Interviewer: The target is the microcin J25-processing protein McjB C-terminal domain-containing protein from Cyanophyceae.

Target sequence: MNVLKLGMQKFSSFWSLDGAVKSLLLQALFWLPVVTLSLKWWGFKSTQTRLFQFFPLTENVETGDNLVNRVIQVNQAVRLAAKYCQPWAKCLQQSLVLWSLLRHQGIESQLRIGVQQQQGEFAAHAWVEWQGWAINDTQDVRDRYGVMVLP

Starting minibinder: MSEEEFQELAEAMTQFIEIFKEMGFSKKQIIFFFGYYHGITDEKLLERLYKEGKKEYNRRNGLPPDYNDDDN

Predicted starting complex, target first:
Amino acid sequence: MNVLKLGMQKFSSFWSLDGAVKSLLLQALFWLPVVTLSLKWWGFKSTQTRLFQFFPLTENVETGDNLVNRVIQVNQAVRLAAKYCQPWAKCLQQSLVLWSLLRHQGIESQLRIGVQQQQGEFAAHAWVEWQGWAINDTQDVRDRYGVMVLP
Amino acid sequence: MSEEEFQELAEAMTQFIEIFKEMGFSKKQIIFFFGYYHGITDEKLLERLYKEGKKEYNRRNGLPPDYNDDDN
């Protein structure tokens, strides 16, 4: 496939997106590199604290299907933005941005860190949960990883 | 604990350092995660394990064994 043709297809698809999703996508495209650099320069604790302060949990009156649809929209925007930020936008950066943008929408969620061991090799993962549901992973993520307590 | 058991845990600590340091976690957080995962609460043992694991981490990355980049 021609690189120009692929780029034109993705650019055309962007303009067909719903306006709310477009706004969230642009926000994610900004925050993914910012969070990545912040993690590199200041580490996790400082980054999370600054995001917590910059994205205070606002009041949200949405309920039912509208609230669920909002959560789905934010996650879709972060996932799409992350495709343009590979290979450096790993699961922690995506989860921190997802968590932050959900707070901006007045939606409280929980950042999770987990560890697994397979054949003597350890692996870590990060994801976000909302009302007990994994938003950016399969629902069996807690079966695959031992969840860590964040200090 | 046996020397063999200590060396196995030190190798596991090297892996924790490799994984979590790249993710941006501090020395304190890595030690905390390791202790939580392995059920170790002895702070002196955890510091010894971190010291040995960090030496091997540094070696694998072409750094002096006592290289200290834990300031964050």

Designer: All structures and outcomes here come from computation, not measurement.

Interviewer: The first mutant changes the binder's phenylalanine 16 to valine and phenylalanine 25 to isoleucine. Phe16, in helix 1, touches target Val115 and Phe122, while Phe25, in a loop, touches target Phe44, Leu92 and Ile113. Could this cost some grip?

Designer: Yes, the predicted grip loosens greatly, and no reliable pose emerges. Smaller side chains probably underfill these hydrophobic patches. The starting design remains the reference.

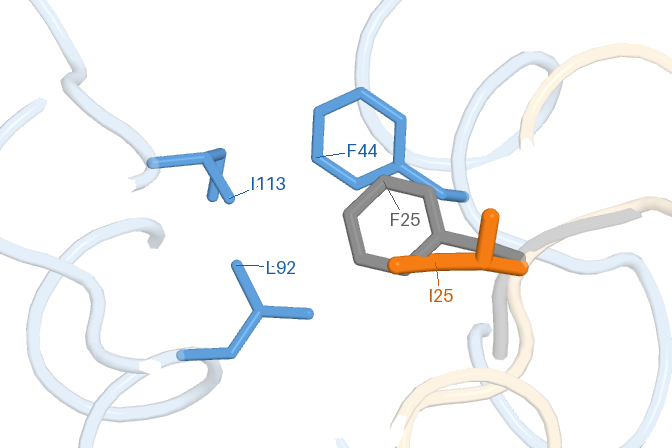
Phenylalanine 25 to isoleucine on the reference pose, with the old side chain gray, the new one orange, and target Phe44, Leu92 and Ile113 blue. Dashes in these pictures mark polar contacts in a single prediction; the text follows the consensus of the predictions, so the two can differ.

Interviewer: In helix 1, Ile19 touches target Phe122, Ala123 and Ala124, and Phe20 touches target Val115 and Ala124. Does isoleucine 19 to glutamine with phenylalanine 20 to leucine improve binding, or is it a liability?

Designer: It's a predicted liability. The binder's placement becomes uncertain, perhaps because a polar amide and a smaller leucine offer less hydrophobic surface.

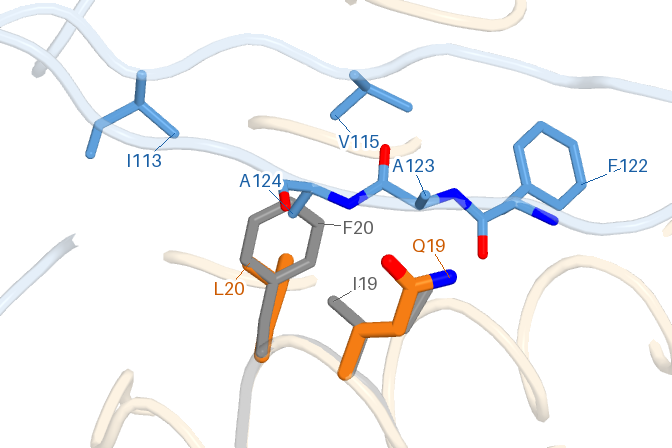
Isoleucine 19 to glutamine and phenylalanine 20 to leucine, overlaid on the reference pose near target Val115, Phe122 and Ala124.

Interviewer: Met23, also in helix 1, rests against target Leu92 and Ala124. Is isoleucine 19 to tyrosine with methionine 23 to valine an upgrade?

Designer: No, a large computed downgrade, without a dependable pose. Tyrosine may crowd the target strand, or valine may lack methionine's reach.

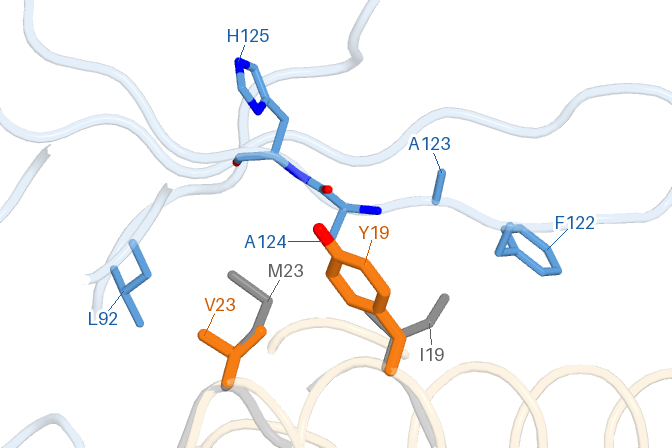
Isoleucine 19 to tyrosine and methionine 23 to valine, overlaid on the reference pose near target Leu92, Phe122 and Ala124.

Interviewer: Could phenylalanine 16 to tyrosine, beside target Val115 and Phe122, weaken the grip?

Designer: No, the modelled grip stays about the same. Tyr16 keeps target Phe122 but loses Val115, so retaining the ring seems sufficient. The edit isn't carried forward.

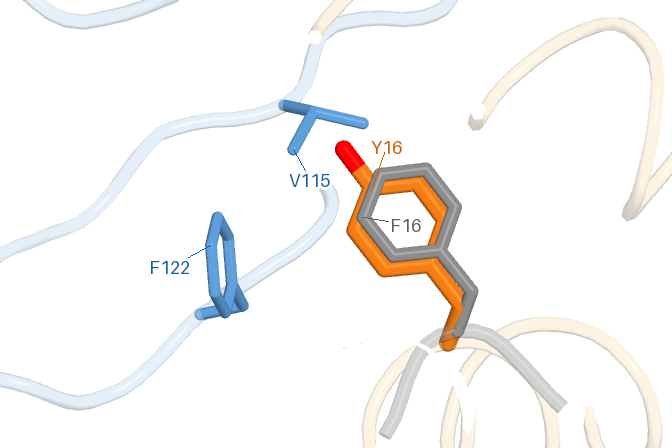
Phenylalanine 16 to tyrosine beside target Val115 and Phe122.

Interviewer: Phe16 and Ile19 both meet target Phe122. Does phenylalanine 16 to methionine with isoleucine 19 to phenylalanine help binding or hurt it?

Designer: It hurts predicted binding badly and leaves the pose unresolved. Both replacements are hydrophobic, which suggests that shape matters too.

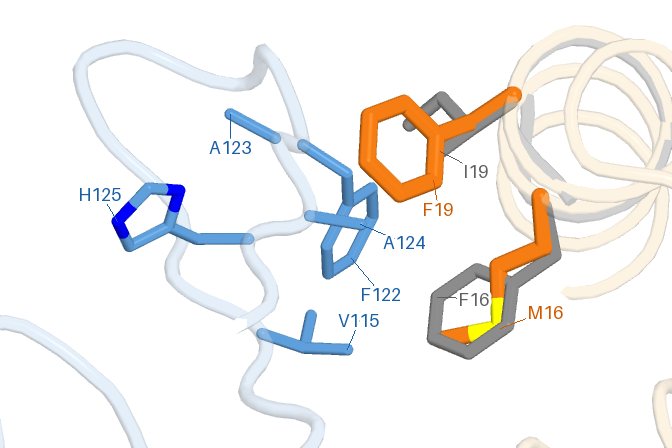
Phenylalanine 16 to methionine and isoleucine 19 to phenylalanine, overlaid on the reference pose near target Val115, Phe122 and Ala124.

Interviewer: Phe25 sits against target Phe44, Leu92 and Ile113, and Phe32, in helix 2, against target Val149 and Pro151. Is phenylalanine 25 to tryptophan with phenylalanine 32 to tryptophan an upgrade?

Designer: No, a steep predicted downgrade, with no trustworthy placement. Either larger ring could be too bulky for its site.

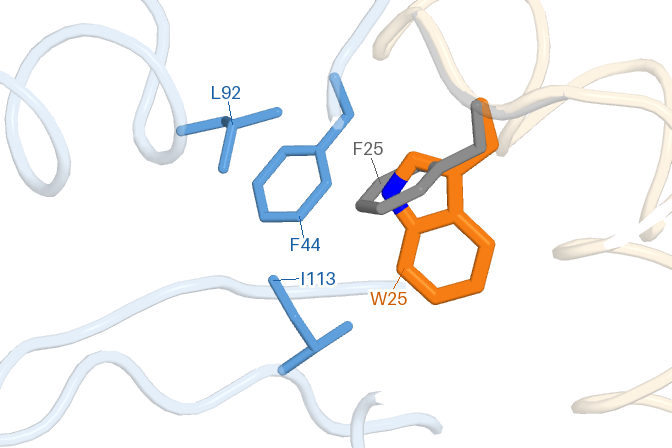
Phenylalanine 25 to tryptophan, overlaid on the reference pose near target Phe44, Leu92 and Ile113.

Interviewer: Phe33, in helix 2, lies against target Met148 and Leu150. Could phenylalanine 33 to leucine cost some grip?

Designer: Yes, the computed grip loosens sharply, and this edit alone unsettles the pose. Leucine probably cannot cover the target loop as the broad ring does.

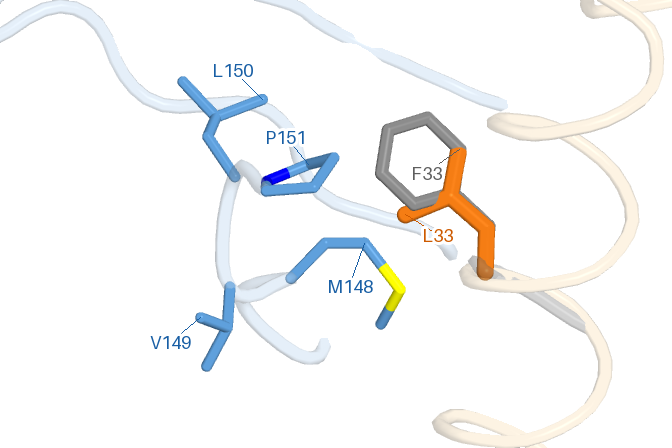
Phenylalanine 33 to leucine, overlaid on the reference pose near target Met148 and Leu150.

Interviewer: Gln15, in helix 1, touches target Phe122 and hydrogen-bonds to the backbone of target Gly120 and Phe122. Is glutamine 15 to leucine an improvement or a liability?

Designer: A severe liability in the prediction, with no settled pose. Leucine's side chain cannot form those hydrogen bonds, which likely help position the helix.

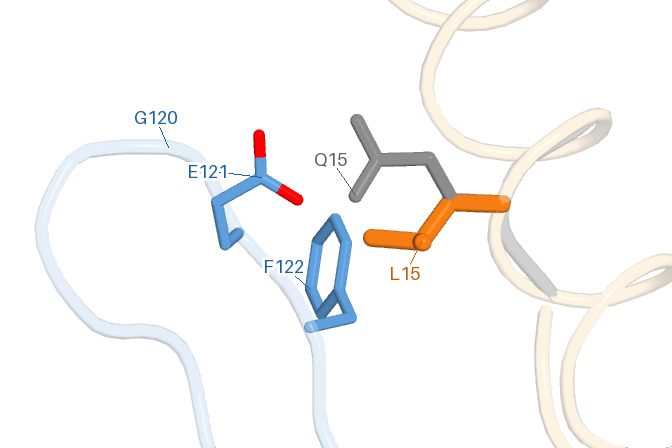
Glutamine 15 to leucine, overlaid on the reference pose near target Gly120, Glu121 and Phe122.

Interviewer: Ile19 and Met23 share target Ala124. Is isoleucine 19 to tryptophan with methionine 23 to isoleucine an upgrade?

Designer: No, a major modelled downgrade. The contacts are uncertain, but tryptophan may be too large, or branched isoleucine a poor substitute for flexible methionine.

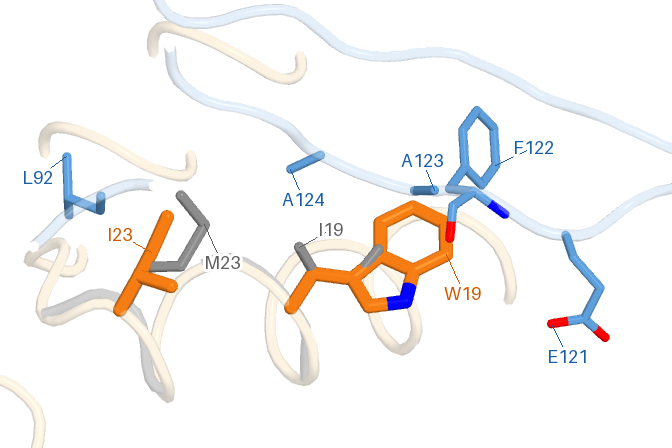
Isoleucine 19 to tryptophan and methionine 23 to isoleucine, overlaid on the reference pose near target Leu92, Phe122 and Ala124.

Interviewer: In helix 2, Gln29 grazes target Phe44, Lys45 and Pro151, while Tyr37 contacts target Val115, Phe122 and Met148. Could glutamine 29 to threonine with tyrosine 37 to tryptophan loosen the grip?

Designer: No, the predicted grip tightens, and this mutant becomes the reference. Thr29 settles against target Pro151, and Trp37 keeps tyrosine's partners. Binder Phe20 and Phe33 gain target Ile113, while Met23 loses target Ala124. Closer packing may explain the gain, though neither edit can be credited alone.

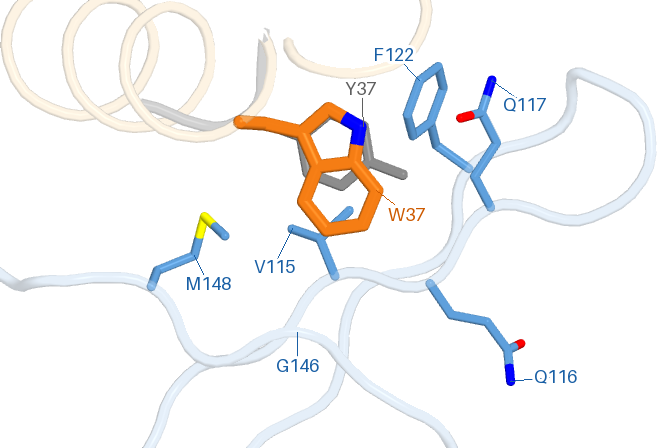
Tyrosine 37 to tryptophan beside target Val115, Phe122 and Met148.

Interviewer: Ala12, in helix 1, touches target Phe122. Does alanine 12 to glycine improve binding, or is it a liability?

Designer: It improves predicted binding and joins the reference. Gly12 only brushes target Phe122, while binder Trp37 gains target Gln116. Glycine usually destabilizes helices, but removing the methyl may let neighbouring residues fit better.

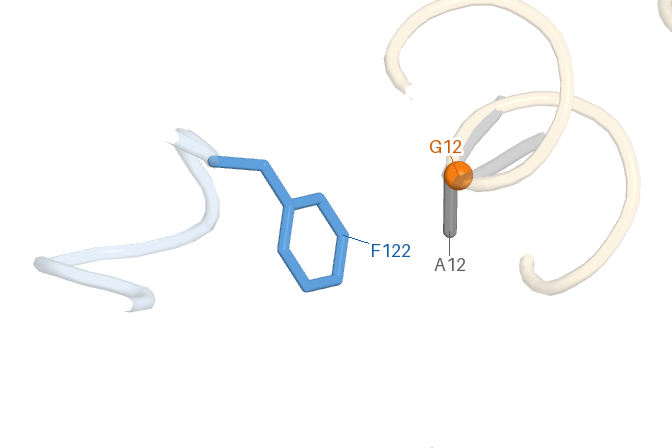
Alanine 12 to glycine beside target Phe122.

Interviewer: Glu18, in helix 1, has no lasting target contact, and Tyr36, in helix 2, touches target Met148 and Val149. Is glutamate 18 to methionine with tyrosine 36 to glutamine an upgrade?

Designer: Yes, a computed upgrade, and both edits enter the reference. Gln36 keeps those partners and adds a hydrogen bond to target Val149's backbone, while Met18 still makes no consistent contact. Binder Phe32 loses target Val149, and Trp37 loses target Met148. The new bond is a plausible cause, but its effect isn't isolated.

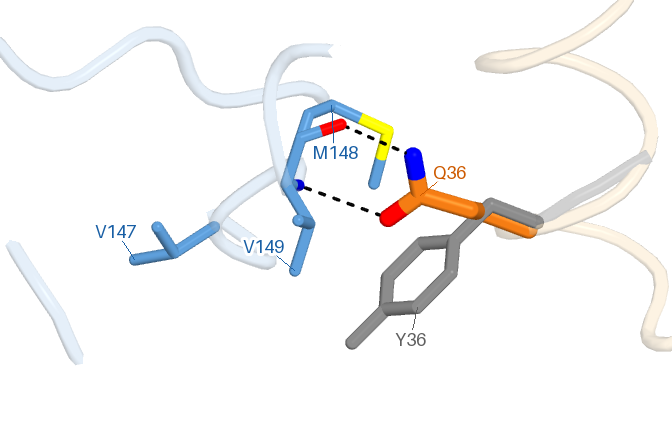
Tyrosine 36 to glutamine beside target Val147, Met148 and Val149.

Interviewer: Ile19 spans target Phe122 to Ala124, and the binder's loop residue Gly24 shares a backbone hydrogen bond with target Phe44. Could isoleucine 19 to valine with glycine 24 to valine cost some grip?

Designer: Yes, the modelled grip loosens greatly. Val19 retains only target Ala124, and Val24 touches target Leu39 but loses the hydrogen bond. Valine may be too short at 19, or unable to adopt glycine's backbone shape at 24.

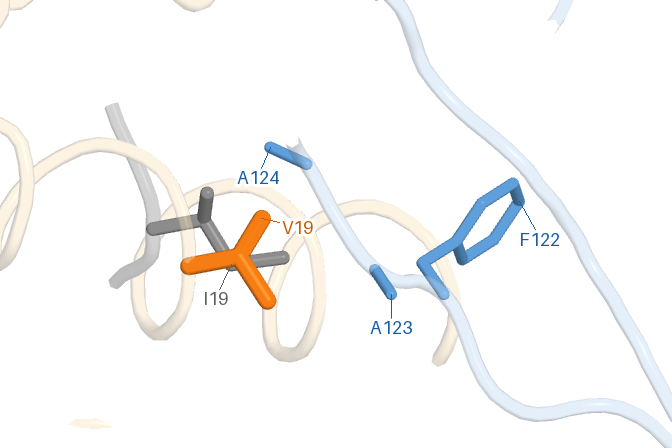
Isoleucine 19 to valine beside target Phe122, Ala123 and Ala124.

Interviewer: Phe33 now contacts target Ile113, Met148 and Leu150. Does phenylalanine 33 to asparagine help or hurt?

Designer: It hurts predicted binding severely. Asn33 keeps target Met148 and hydrogen-bonds to target Val149's backbone, but loses the other two partners. Binder Gln36 also loses its own bond to that backbone. A polar contact apparently cannot replace the ring's packing.

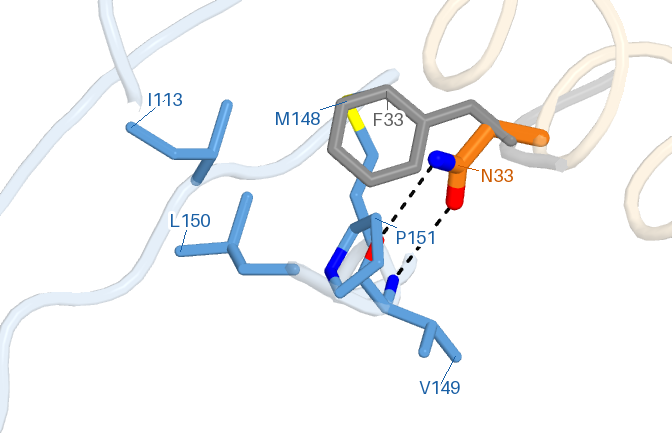
Phenylalanine 33 to asparagine beside target Ile113, Met148, Val149 and Leu150.

Interviewer: Next to that ring, Phe32 rests on target Pro151. Is phenylalanine 32 to glutamine with phenylalanine 33 to valine an upgrade?

Designer: No, a predicted downgrade. Gln32 keeps target Pro151 and bonds to target Val149's backbone, but Val33 reaches only target Met148. The lost hydrophobic contact probably outweighs the added bond.

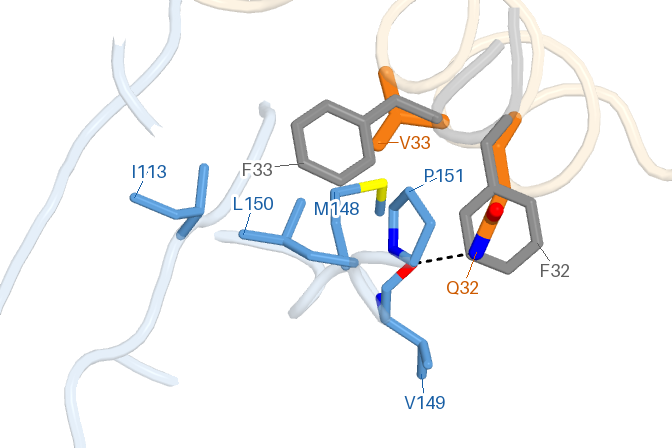
Phenylalanine 32 to glutamine and phenylalanine 33 to valine beside target Met148, Val149 and Pro151.

Interviewer: Phe20 touches target Val115 and Ala124, and shares target Ile113 with Phe33. Could phenylalanine 20 to glutamate with phenylalanine 33 to leucine weaken the grip?

Designer: Yes, the computed grip weakens drastically, with no credible pose. Burying a charge is likely costly, though Leu33 is already damaging by itself in the starting design.

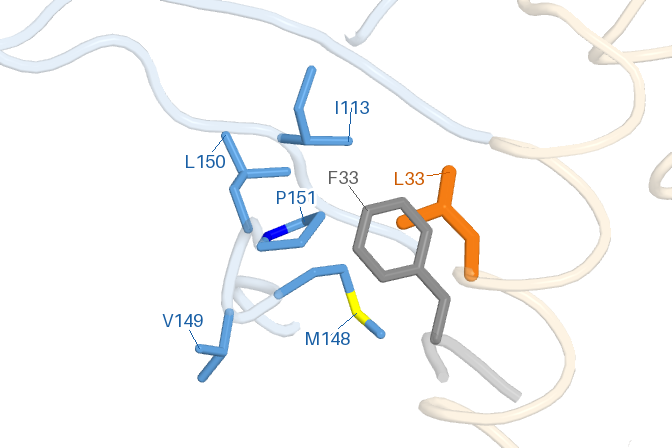
Phenylalanine 33 to leucine beside target Ile113, Met148 and Leu150.

Interviewer: In helix 2, Thr29 meets target Pro151 and His38 skims target Phe122. Does threonine 29 to aspartate with histidine 38 to phenylalanine improve binding, or is it a liability?

Designer: It's a predicted liability. Asp29 keeps target Pro151, Phe38 leans on target Phe122, and Trp37 trades target Gln116 for Met148. These contacts don't clearly explain the decline.

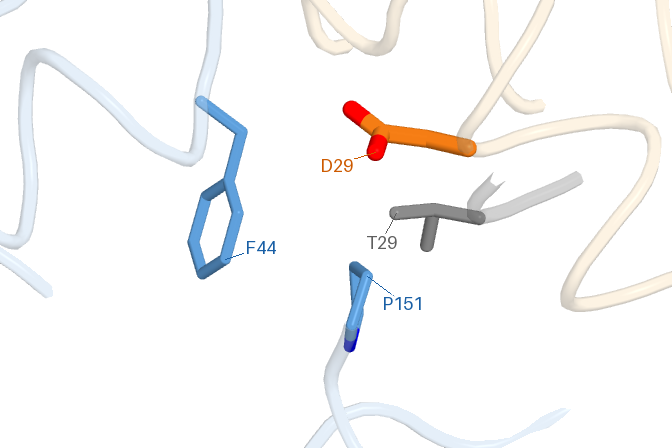
Threonine 29 to aspartate beside target Phe44 and Pro151.

Interviewer: Which design comes out best?

Designer: The reference carrying Gly12, Met18, Thr29, Gln36 and Trp37. It is predicted to bind far better than the start, with a confidently modelled interface.

Its sequence is: MSEEEFQELAEGMTQFIMIFKEMGFSKKTIIFFFGQWHGITDEKLLERLYKEGKKEYNRRNGLPPDYNDDDN

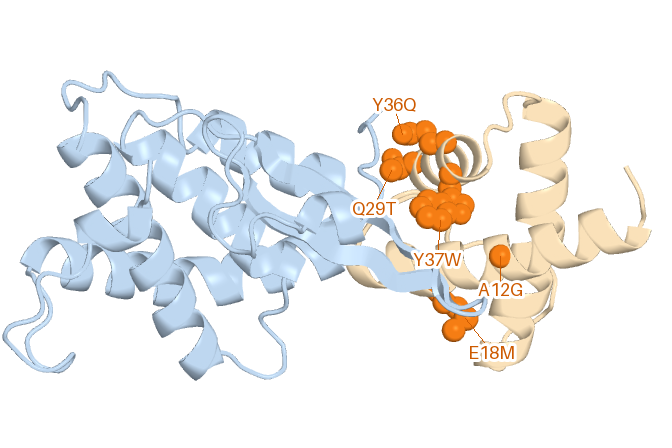
The final complex, with the target pale blue, the binder pale orange, and side chains that differ from the start as orange spheres.

Interviewer: What does this target want from a binder?

Designer: The predictions favor closely fitted hydrophobic side chains. On helix 1, that means phenylalanine or tyrosine at 16, with Ile19, Phe20 and Met23, together covering the target strands around Val115, Phe122 and Ala124. The binder's loop sets Phe25 against target Phe44, Leu92 and Ile113. On helix 2, Phe33 covers target Ile113, Met148 and Leu150, Thr29 and Phe32 meet target Pro151, and Trp37 spans target Val115 to Gln117 and Phe122.

They also favor hydrogen bonds to the target's backbone from Gln15, Gly24 and Gln36, and glycine over alanine at 12. The clearest things to avoid are shrinking Phe33 and removing Gln15's amide. Paired edits also argue, less directly, against resizing the binder's residues at 19, 20, 23, 24 and 25, or putting polar or charged groups into that hydrophobic face.